Engineer: Which surface of the target, a PTS EIIB type-2 domain-containing protein, does this nanobody cover?

Target: MKQKLIVACGSGVATSQTIASKIASQFEDDGIDFVVEAVDYKSIQNELPSAGIYVYVAQPDEAVLAKADELGIKVFPGIPFLTGMGMAEVYQEIVTVINERG

Starting nanobody: EVQVVESGGGLVQPGGSLRLSCAASGFSSGSYIYAIGWYRQAPGNQHERVAIIDLRGKTEYPDSVKGRFTISRDNAKNTGYLQMNSLKSEDTAVYYCATWILDADENLYLYWGQGTQVTVSS

Predicted structure:
């Protein structure tokens, strides 16, 4: 199964959908063929096993972070994609993870 | 109703200084300012971000103002500040404050002030 990047926020999906769209657009601009999906945080435990990268809005609780670590899922903040602050650095780390996966 | 109000603009000679303030109010319960940014627009130009600060105090500046402009925030007052030193004629613009407010549902909203004119002229 092709790995994917999931974006989740603590309630609803409006902010995570905006972040996902910005990441997907940047991937398209850079020619990166990697799946990006916004999910509801209530679904996060079910979605983590299919993800390689998890992008959060609010800091996830410890149980979610522990599961991500157990599954080898890389975790990054999502708000930089909305503010533009630190966006290039976070994006480059994501690209590095995608390129080093193998 | 969220309101964002800038102040502190004006006329100053080259080499001078100004301090802009950005006060935000009217937040719903559980909301807070995640980040404050300052943007400027001169006639005929696209807007440019000149400073941003997040809730932990991390800052970013473009090379055009780095070393001359300093952004800060006072979280107790929901207020951001832009100290502008060594001002040049090319800094003349309307300066706008942007606030990113994170509500209790983790929705991030962007609010703009009305703008304050900064004019650098001898």
């Amino acid at each position: 199964m092709k790995q994917k990047l999931i974006v989740a926020c603590g309630s609803g999906v409006a902010t995570s959908q905006t972040i996902a769209s910005k990441i997907a657009s940047q991937f398209e601009d850079d020619g990166i063929d990697f799946v990006v999906e916004a999910v509801d945080y209530k679904s996060i435990q079910n979605e983590l096993p299919s993800a390689g990268i998890y992008v959060y809005v609010a800091q996830p609780d410890e149980a979610v972070l522990a599961k991500a670590d157990e599954l080898g899922i890389k975790v990054f903040p999502g708000i930089p994609f909305l503010t533009g602050m630190g966006m290039a650095e976070v994006y480059q780390e994501i690209v590095t993870v995608i390129n080093e996966r193998g | 109703e969220v309101q964002v109000v800038e102040s502190g603009g004006g006329l100053v000679q080259p080499g001078g200084s100004l301090r802009l303030s950005c006060a935000a109010s009217g937040f719903s319960s559980g909301s807070y300012i995640y980040a404050i940014g300052w943007y400027r627009q001169a006639p005929g130009n696209q807007h440019e971000r000149v400073a941003i600060i997040d809730l932990r105090g991390k800052t970013e500046y473009p090379d055009s103002v780095k070393g001359r402009f300093t952004i800060s925030r006072d979280n107790a007052k929901n207020t951001g500040y832009l100290q502008m030193n060594s001002l040049k004629s090319e800094d003349t613009a309307v300066y706008y404050c942007a606030t990113w407010i994170l509500d209790a549902d983790e929705n991030l909203y962007l609010y703009w002030g009305q703008g304050t004119q900064v004019t650098v002229s001898s």

Analyst: Numbering each chain sequentially, without an antibody scheme, CDR3 reaches target G10, T15, A58 and helical I79, L82 and T83, while CDR2 covers target M85. All structures and outcomes here are computed, not measured. Each mutant is compared with the reference, the best design so far.

Engineer: Binder Y34 rests on target I79, and I53 grazes target M85. Does Y34L with I53M help or hurt binding?

Analyst: It is predicted to hurt. No reliable pose emerges, so contacts cannot say why.

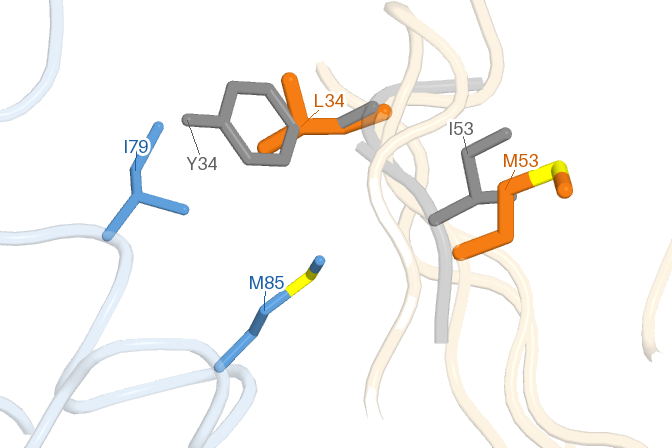
Y34L and I53M near target I79 and M85, with old side chains gray, new ones orange and target residues blue. Here and below, any dashes link polar atoms that lie close in one sampled model; only those that persist from model to model count as bonds in the text.

Engineer: Binder G30 has no steady contact; E106 touches target G10 and A58, hydrogen-bonding to G10's backbone. Is binding tighter or looser with G30S and E106I?

Analyst: Tighter, as modelled, and this becomes the reference. S30 stays unengaged, while I106 nestles against target C9, Y41, V57 and A58. The backbones of binder I106 and D105 bond with target G10's, and binder N107 bonds to target S11's backbone. This largely nonpolar patch probably suits a hydrocarbon better than a carboxylate, though neither mutation is isolated.

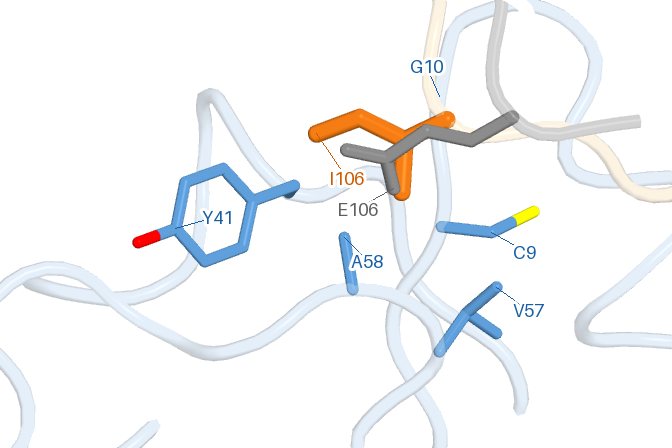
E106I with target C9, G10, Y41, V57 and A58.

Engineer: Binder Y34 meets target I79, and I106 occupies that patch. Do Y34D and I106E make a better or worse binder?

Analyst: A worse one, by prediction. D34 still meets target I79, but E106 loses target Y41 and V57, and the bonds just gained by binder D105 and N107 disappear. Charge in the patch is a plausible cause.

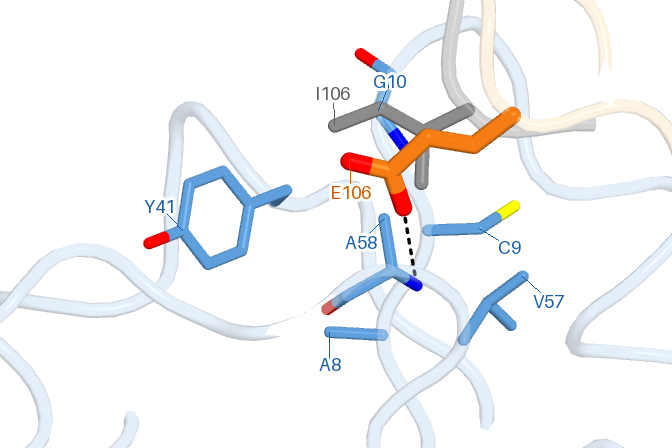
I106E with target C9, G10, Y41, V57 and A58.

Engineer: Binder I52 contacts target T83 and M85, D105 bonds to target G10 and S11, and I106 holds the patch. Do I52V, D105F and I106Q help or hurt?

Analyst: They hurt predicted binding badly, leaving no dependable pose. Polar glutamine may suit the patch poorly, but any of the three could be responsible.

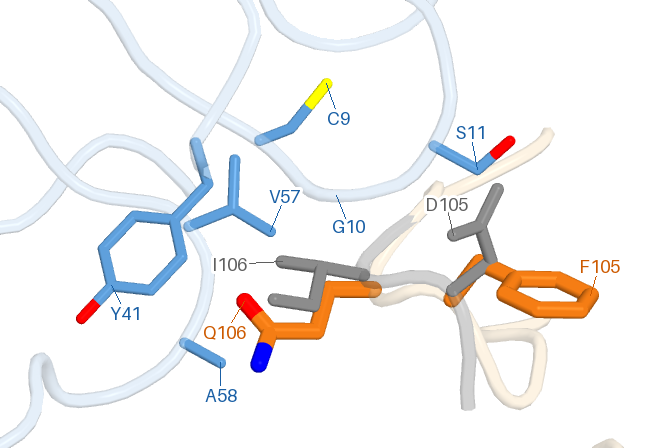
I106Q and D105F with target C9, G10, S11, Y41, V57 and A58.

Engineer: Binder Y34 contacts target I79, L102 brushes target V57, and D105 bonds to target G10 and S11. Do Y34W, L102E and D105Q tighten or loosen binding?

Analyst: Much looser binding is expected. Without a trustworthy pose, extra bulk at 34 and charge at 102 are only suspects.

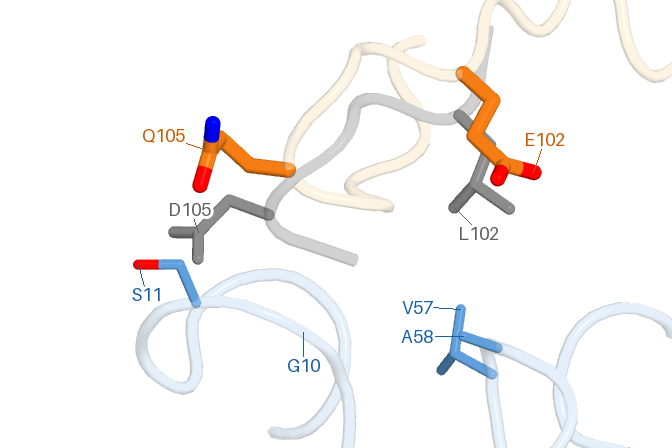
D105Q and L102E with target G10, S11, V57 and A58.

Engineer: Binder E60 lies against target M85 and bonds to target G86's backbone; I106 sits in the patch. Is the E60F, I106Y mutant better or worse?

Analyst: Far worse in the prediction, with no convincing placement. Phenylalanine cannot make glutamate's side-chain hydrogen bond, and tyrosine may crowd the patch.

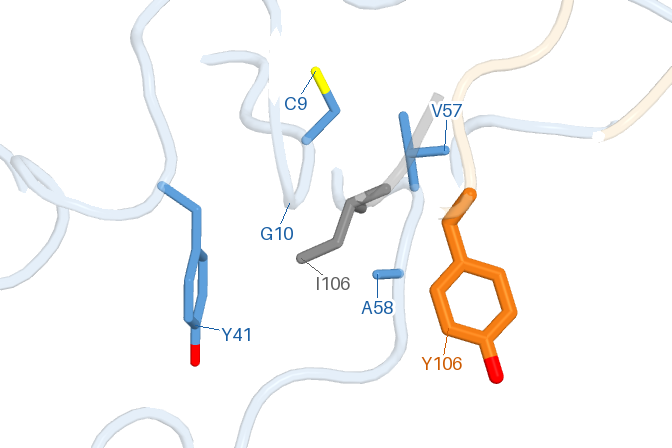
I106Y with target C9, G10, Y41, V57 and A58.

Engineer: Binder Y34 leans on target I79, and T59 skims target M85. Does Y34D with T59Y help or hurt?

Analyst: It helps predicted binding, and both mutations carry forward. Their contacts stay much the same, while binder L102 gains target A58 and N107 loses its bond to target S11. That doesn't clearly explain the gain. Y34D is evidently tolerable here, pointing toward I106E in the earlier pairing.

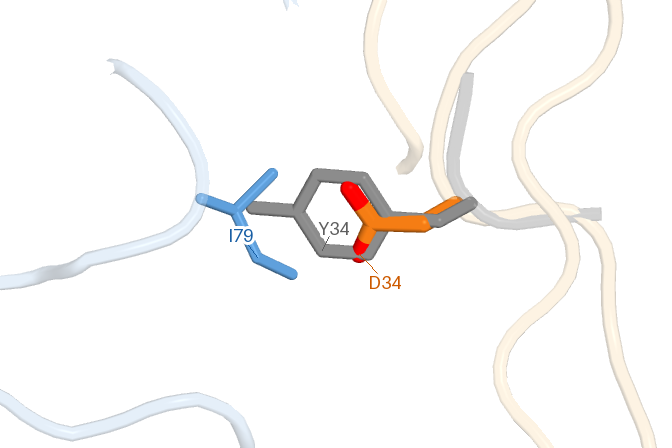
Y34D beside target I79.

Engineer: Binder I52 touches target M85, D105 bonds to target G10 and S11, and N107 to target T15. Is binding tighter or looser with I52S, D105Q and N107S?

Analyst: Far looser, as computed. S52 keeps target M85, but Q105 moves to target A58 and S107 hardly reaches target T15. Binder R49, D54 and K58 lose their contacts, although A35 and R56 find new ones. Losing the CDR3 hydrogen bonds may let the nanobody shift.

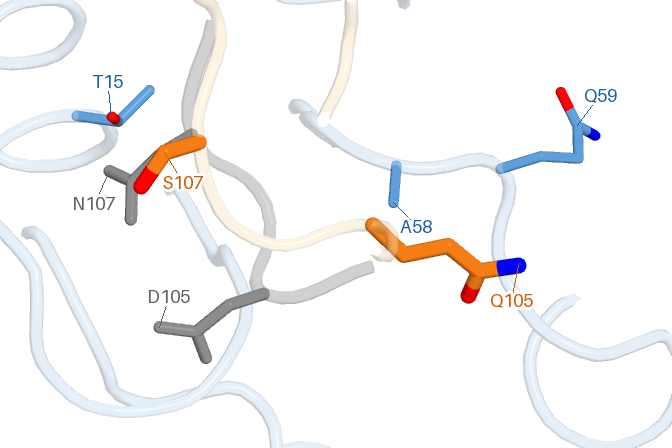
D105Q and N107S with target T15, A58 and Q59, the old binder overlaid on the new pose.

Engineer: Binder I52 contacts target M85; L108 lies against target I79 and L82, its backbone bonding to target T15. Do I52L and L108T make a better or worse binder?

Analyst: A much worse one is predicted, with no settled pose. Smaller, more polar threonine probably covers the nonpolar helix surface poorly, though I52L may contribute.

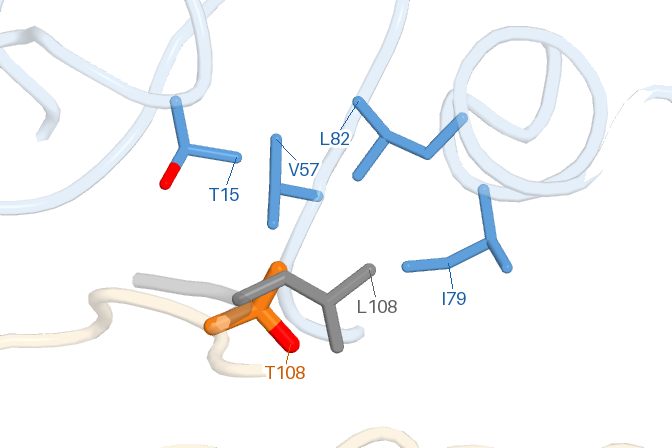
L108T with target T15, V57, I79 and L82.

Engineer: Binder S28 and Y109 lack steady contacts, and A35 just reaches target T83. Do S28P, A35H and Y109T help or hurt?

Analyst: They help, by prediction, and this mutant becomes the reference. H35 presses against target T83 and M85, P28 and T109 remain unengaged, and binder D34 eases off target I79. Histidine may fill space that alanine leaves empty, but its share is not isolated.

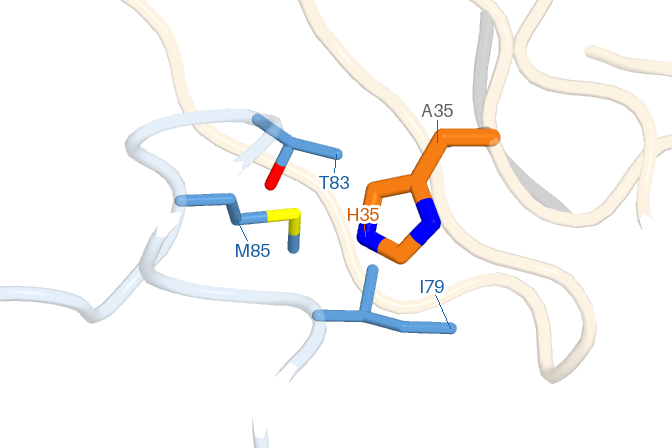
A35H with target I79, T83 and M85.

Engineer: Binder I52 and E60 touch target M85, E60 also bonds to target G86, and I106 fills the patch. Do I52V, E60K and I106V tighten or loosen binding?

Analyst: They loosen modelled binding greatly, and no credible pose remains. Each valine removes a carbon from a nonpolar contact, and lysine reverses a charge; any could matter.

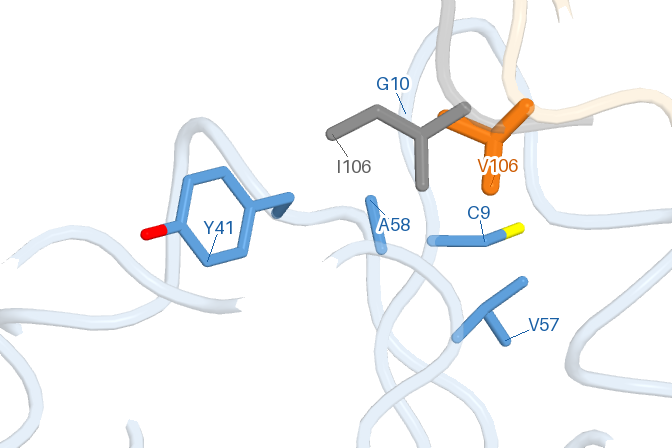
I106V with target C9, G10, Y41, V57 and A58.

Engineer: Binder D34 grazes target I79, H35 meets target T83 and M85, and I106 holds the patch. Is a mutant with D34I, H35Y and I106N better or worse?

Analyst: Far worse, as predicted binding goes, and its placement is uncertain. Asparagine may be too polar for the patch, or tyrosine too large at 35.

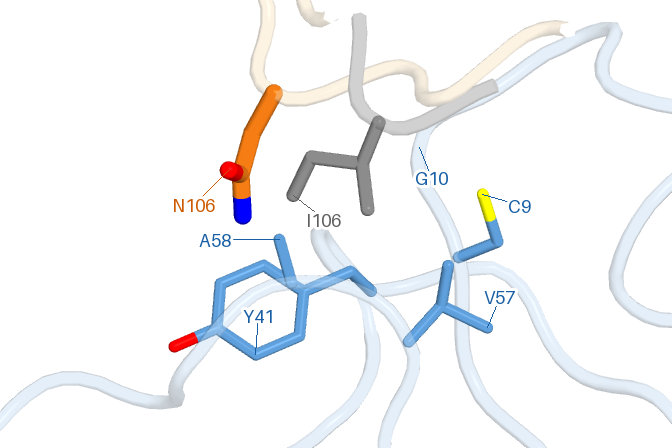
I106N with target C9, G10, Y41, V57 and A58.

Engineer: Binder H35 and I106 have those same contacts, and Y59 brushes target M85. Do the reversions H35A, Y59T and I106E help or hurt?

Analyst: They are expected to hurt severely. T59 still brushes target M85, but A35 loses it, and E106 misses target Y41 and V57. Binder R49 and D105 lose hydrogen bonds. E106 makes others and D34 regains target I79, apparently too little to compensate.

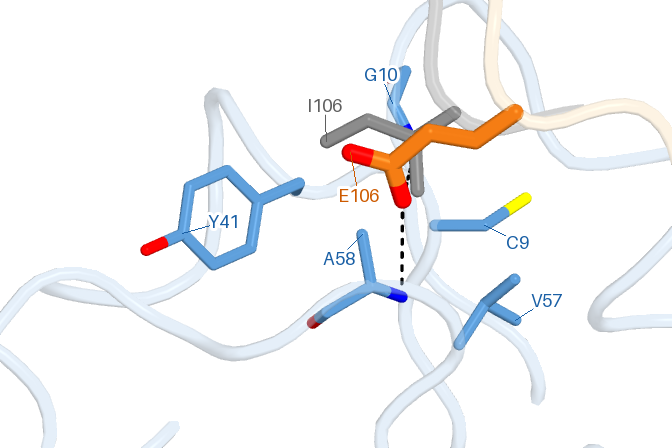
I106E with target C9, G10, Y41, V57 and A58.

Engineer: Binder H35 touches target T83 and M85, E60 target M85 and G86, and N107 target T15. Is binding tighter or looser with H35N, E60D and N107D?

Analyst: Much looser in the model, with no reliable pose. Shorter side chains at 35 and 60 may fall short, and aspartate at 107 trades a hydrogen-bond donor for a charge.

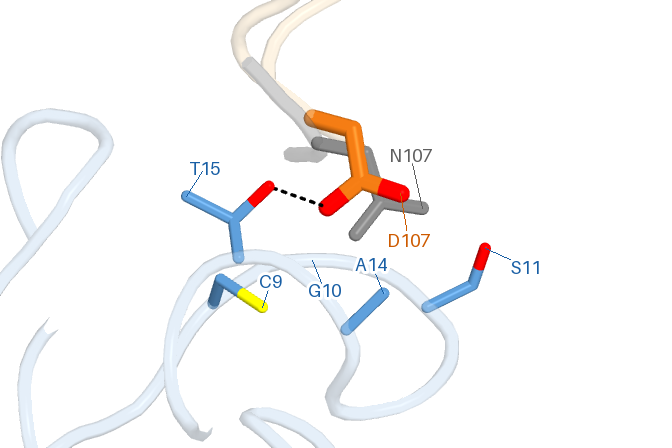
N107D with target C9, G10, S11, A14 and T15.

Engineer: Binder S30 has no steady partner, and I106 occupies the patch. Do S30G and I106E make a better or worse binder?

Analyst: A far worse one, computationally. G30 stays unengaged, E106 again lacks target Y41 and V57, and binder D105 loses its bonds to target G10 and S11, though H35 gains one to target T83. Isoleucine probably both covers the patch and positions the neighbouring backbone.

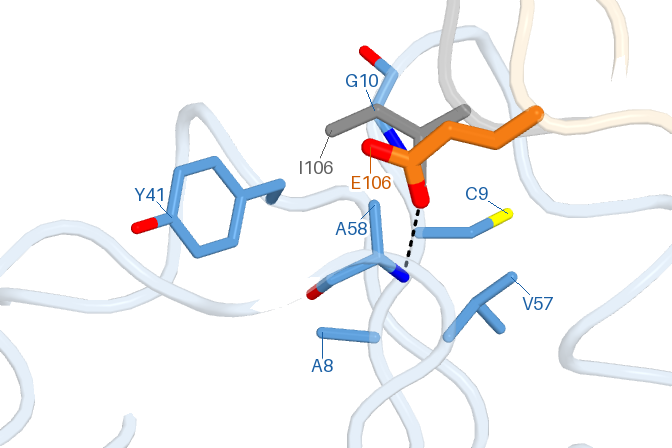
I106E with target A8, C9, G10, Y41, V57 and A58.

Engineer: Binder W100 rests on target T83, and N107 bonds to target T15. Do W100N and N107V help or hurt?

Analyst: They hurt predicted binding heavily, with no dependable placement. Asparagine lacks tryptophan's broad ring, and valine's side chain cannot hydrogen-bond; either loss might explain it.

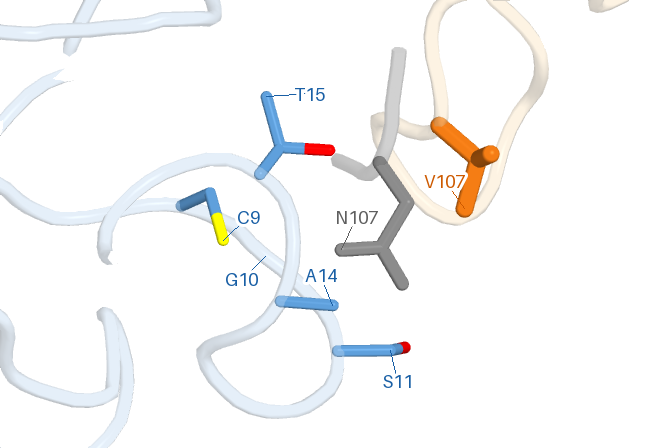
N107V with target C9, G10, S11, A14 and T15.

Engineer: Binder H35 covers target T83 and M85, and L108 covers target I79 and L82. Do H35G and L108G tighten or loosen binding?

Analyst: Far looser binding is predicted, with no clear pose. Glycine removes both side chains, presumably leaving gaps and a floppier backbone.

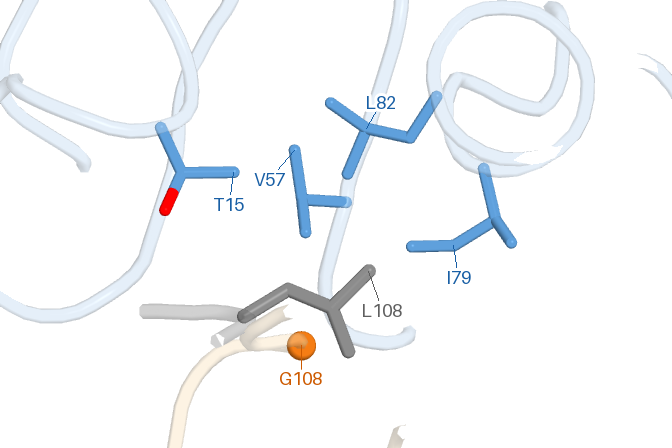
L108G with target T15, V57, I79 and L82.

Engineer: Binder D34 skims target I79, and L108 contacts target T15, I79 and L82. Is the D34G, L108I mutant better or worse?

Analyst: Much worse, as modelled. G34 has no steady contact. I108 keeps leucine's partners, yet binder I106 loses target C9 and Y41, and D105 its backbone bond to target G10. Branching nearer the backbone at 108 may displace CDR3, though D34G could also matter.

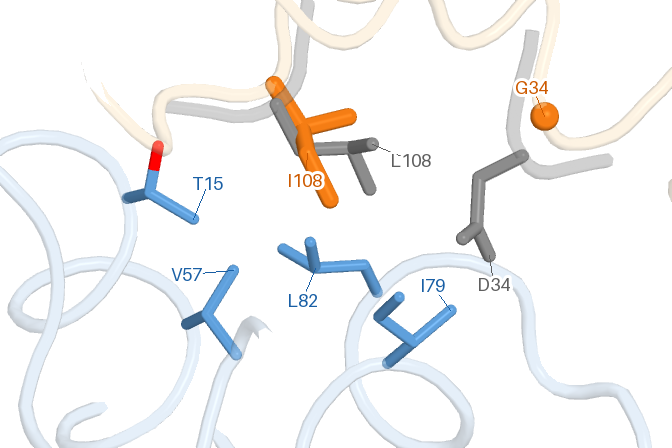
L108I and D34G with target T15, V57, I79 and L82.

Engineer: Which design leads overall?

Analyst: The one carrying S28P, G30S, Y34D, A35H, T59Y, E106I and Y109T. It is predicted to bind far better than the start, with moderate confidence in its interface.

Its sequence: EVQVVESGGGLVQPGGSLRLSCAASGFPSSSYIDHIGWYRQAPGNQHERVAIIDLRGKYEYPDSVKGRFTISRDNAKNTGYLQMNSLKSEDTAVYYCATWILDADINLTLYWGQGTQVTVSS

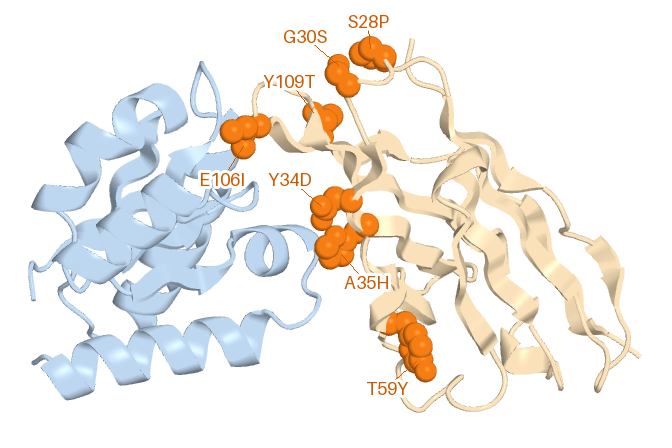
The final complex, target pale blue and binder pale orange, with side chains that differ from the start as orange spheres.

Engineer: What does this target want from a binder?

Analyst: The predictions favor nonpolar CDR3 anchors flanked by hydrogen bonds: isoleucine at 106 against target C9, Y41, V57 and A58, leucine at 108 against target I79 and L82, aspartate at 105 bonding to target G10 and S11, and asparagine at 107 bonding to target T15. Around target T83, M85 and G86, they favor retaining the rings of binder H35 and W100, nonpolar I52, and R49 and E60 as partners for the target's backbone.

They argue against charged, polar or aromatic residues at 106 and against shrinking the contact side chains. Even mutants carrying conservative I106V or L108I fare badly. Because every mutant combines mutations, these preferences for single positions remain inferences.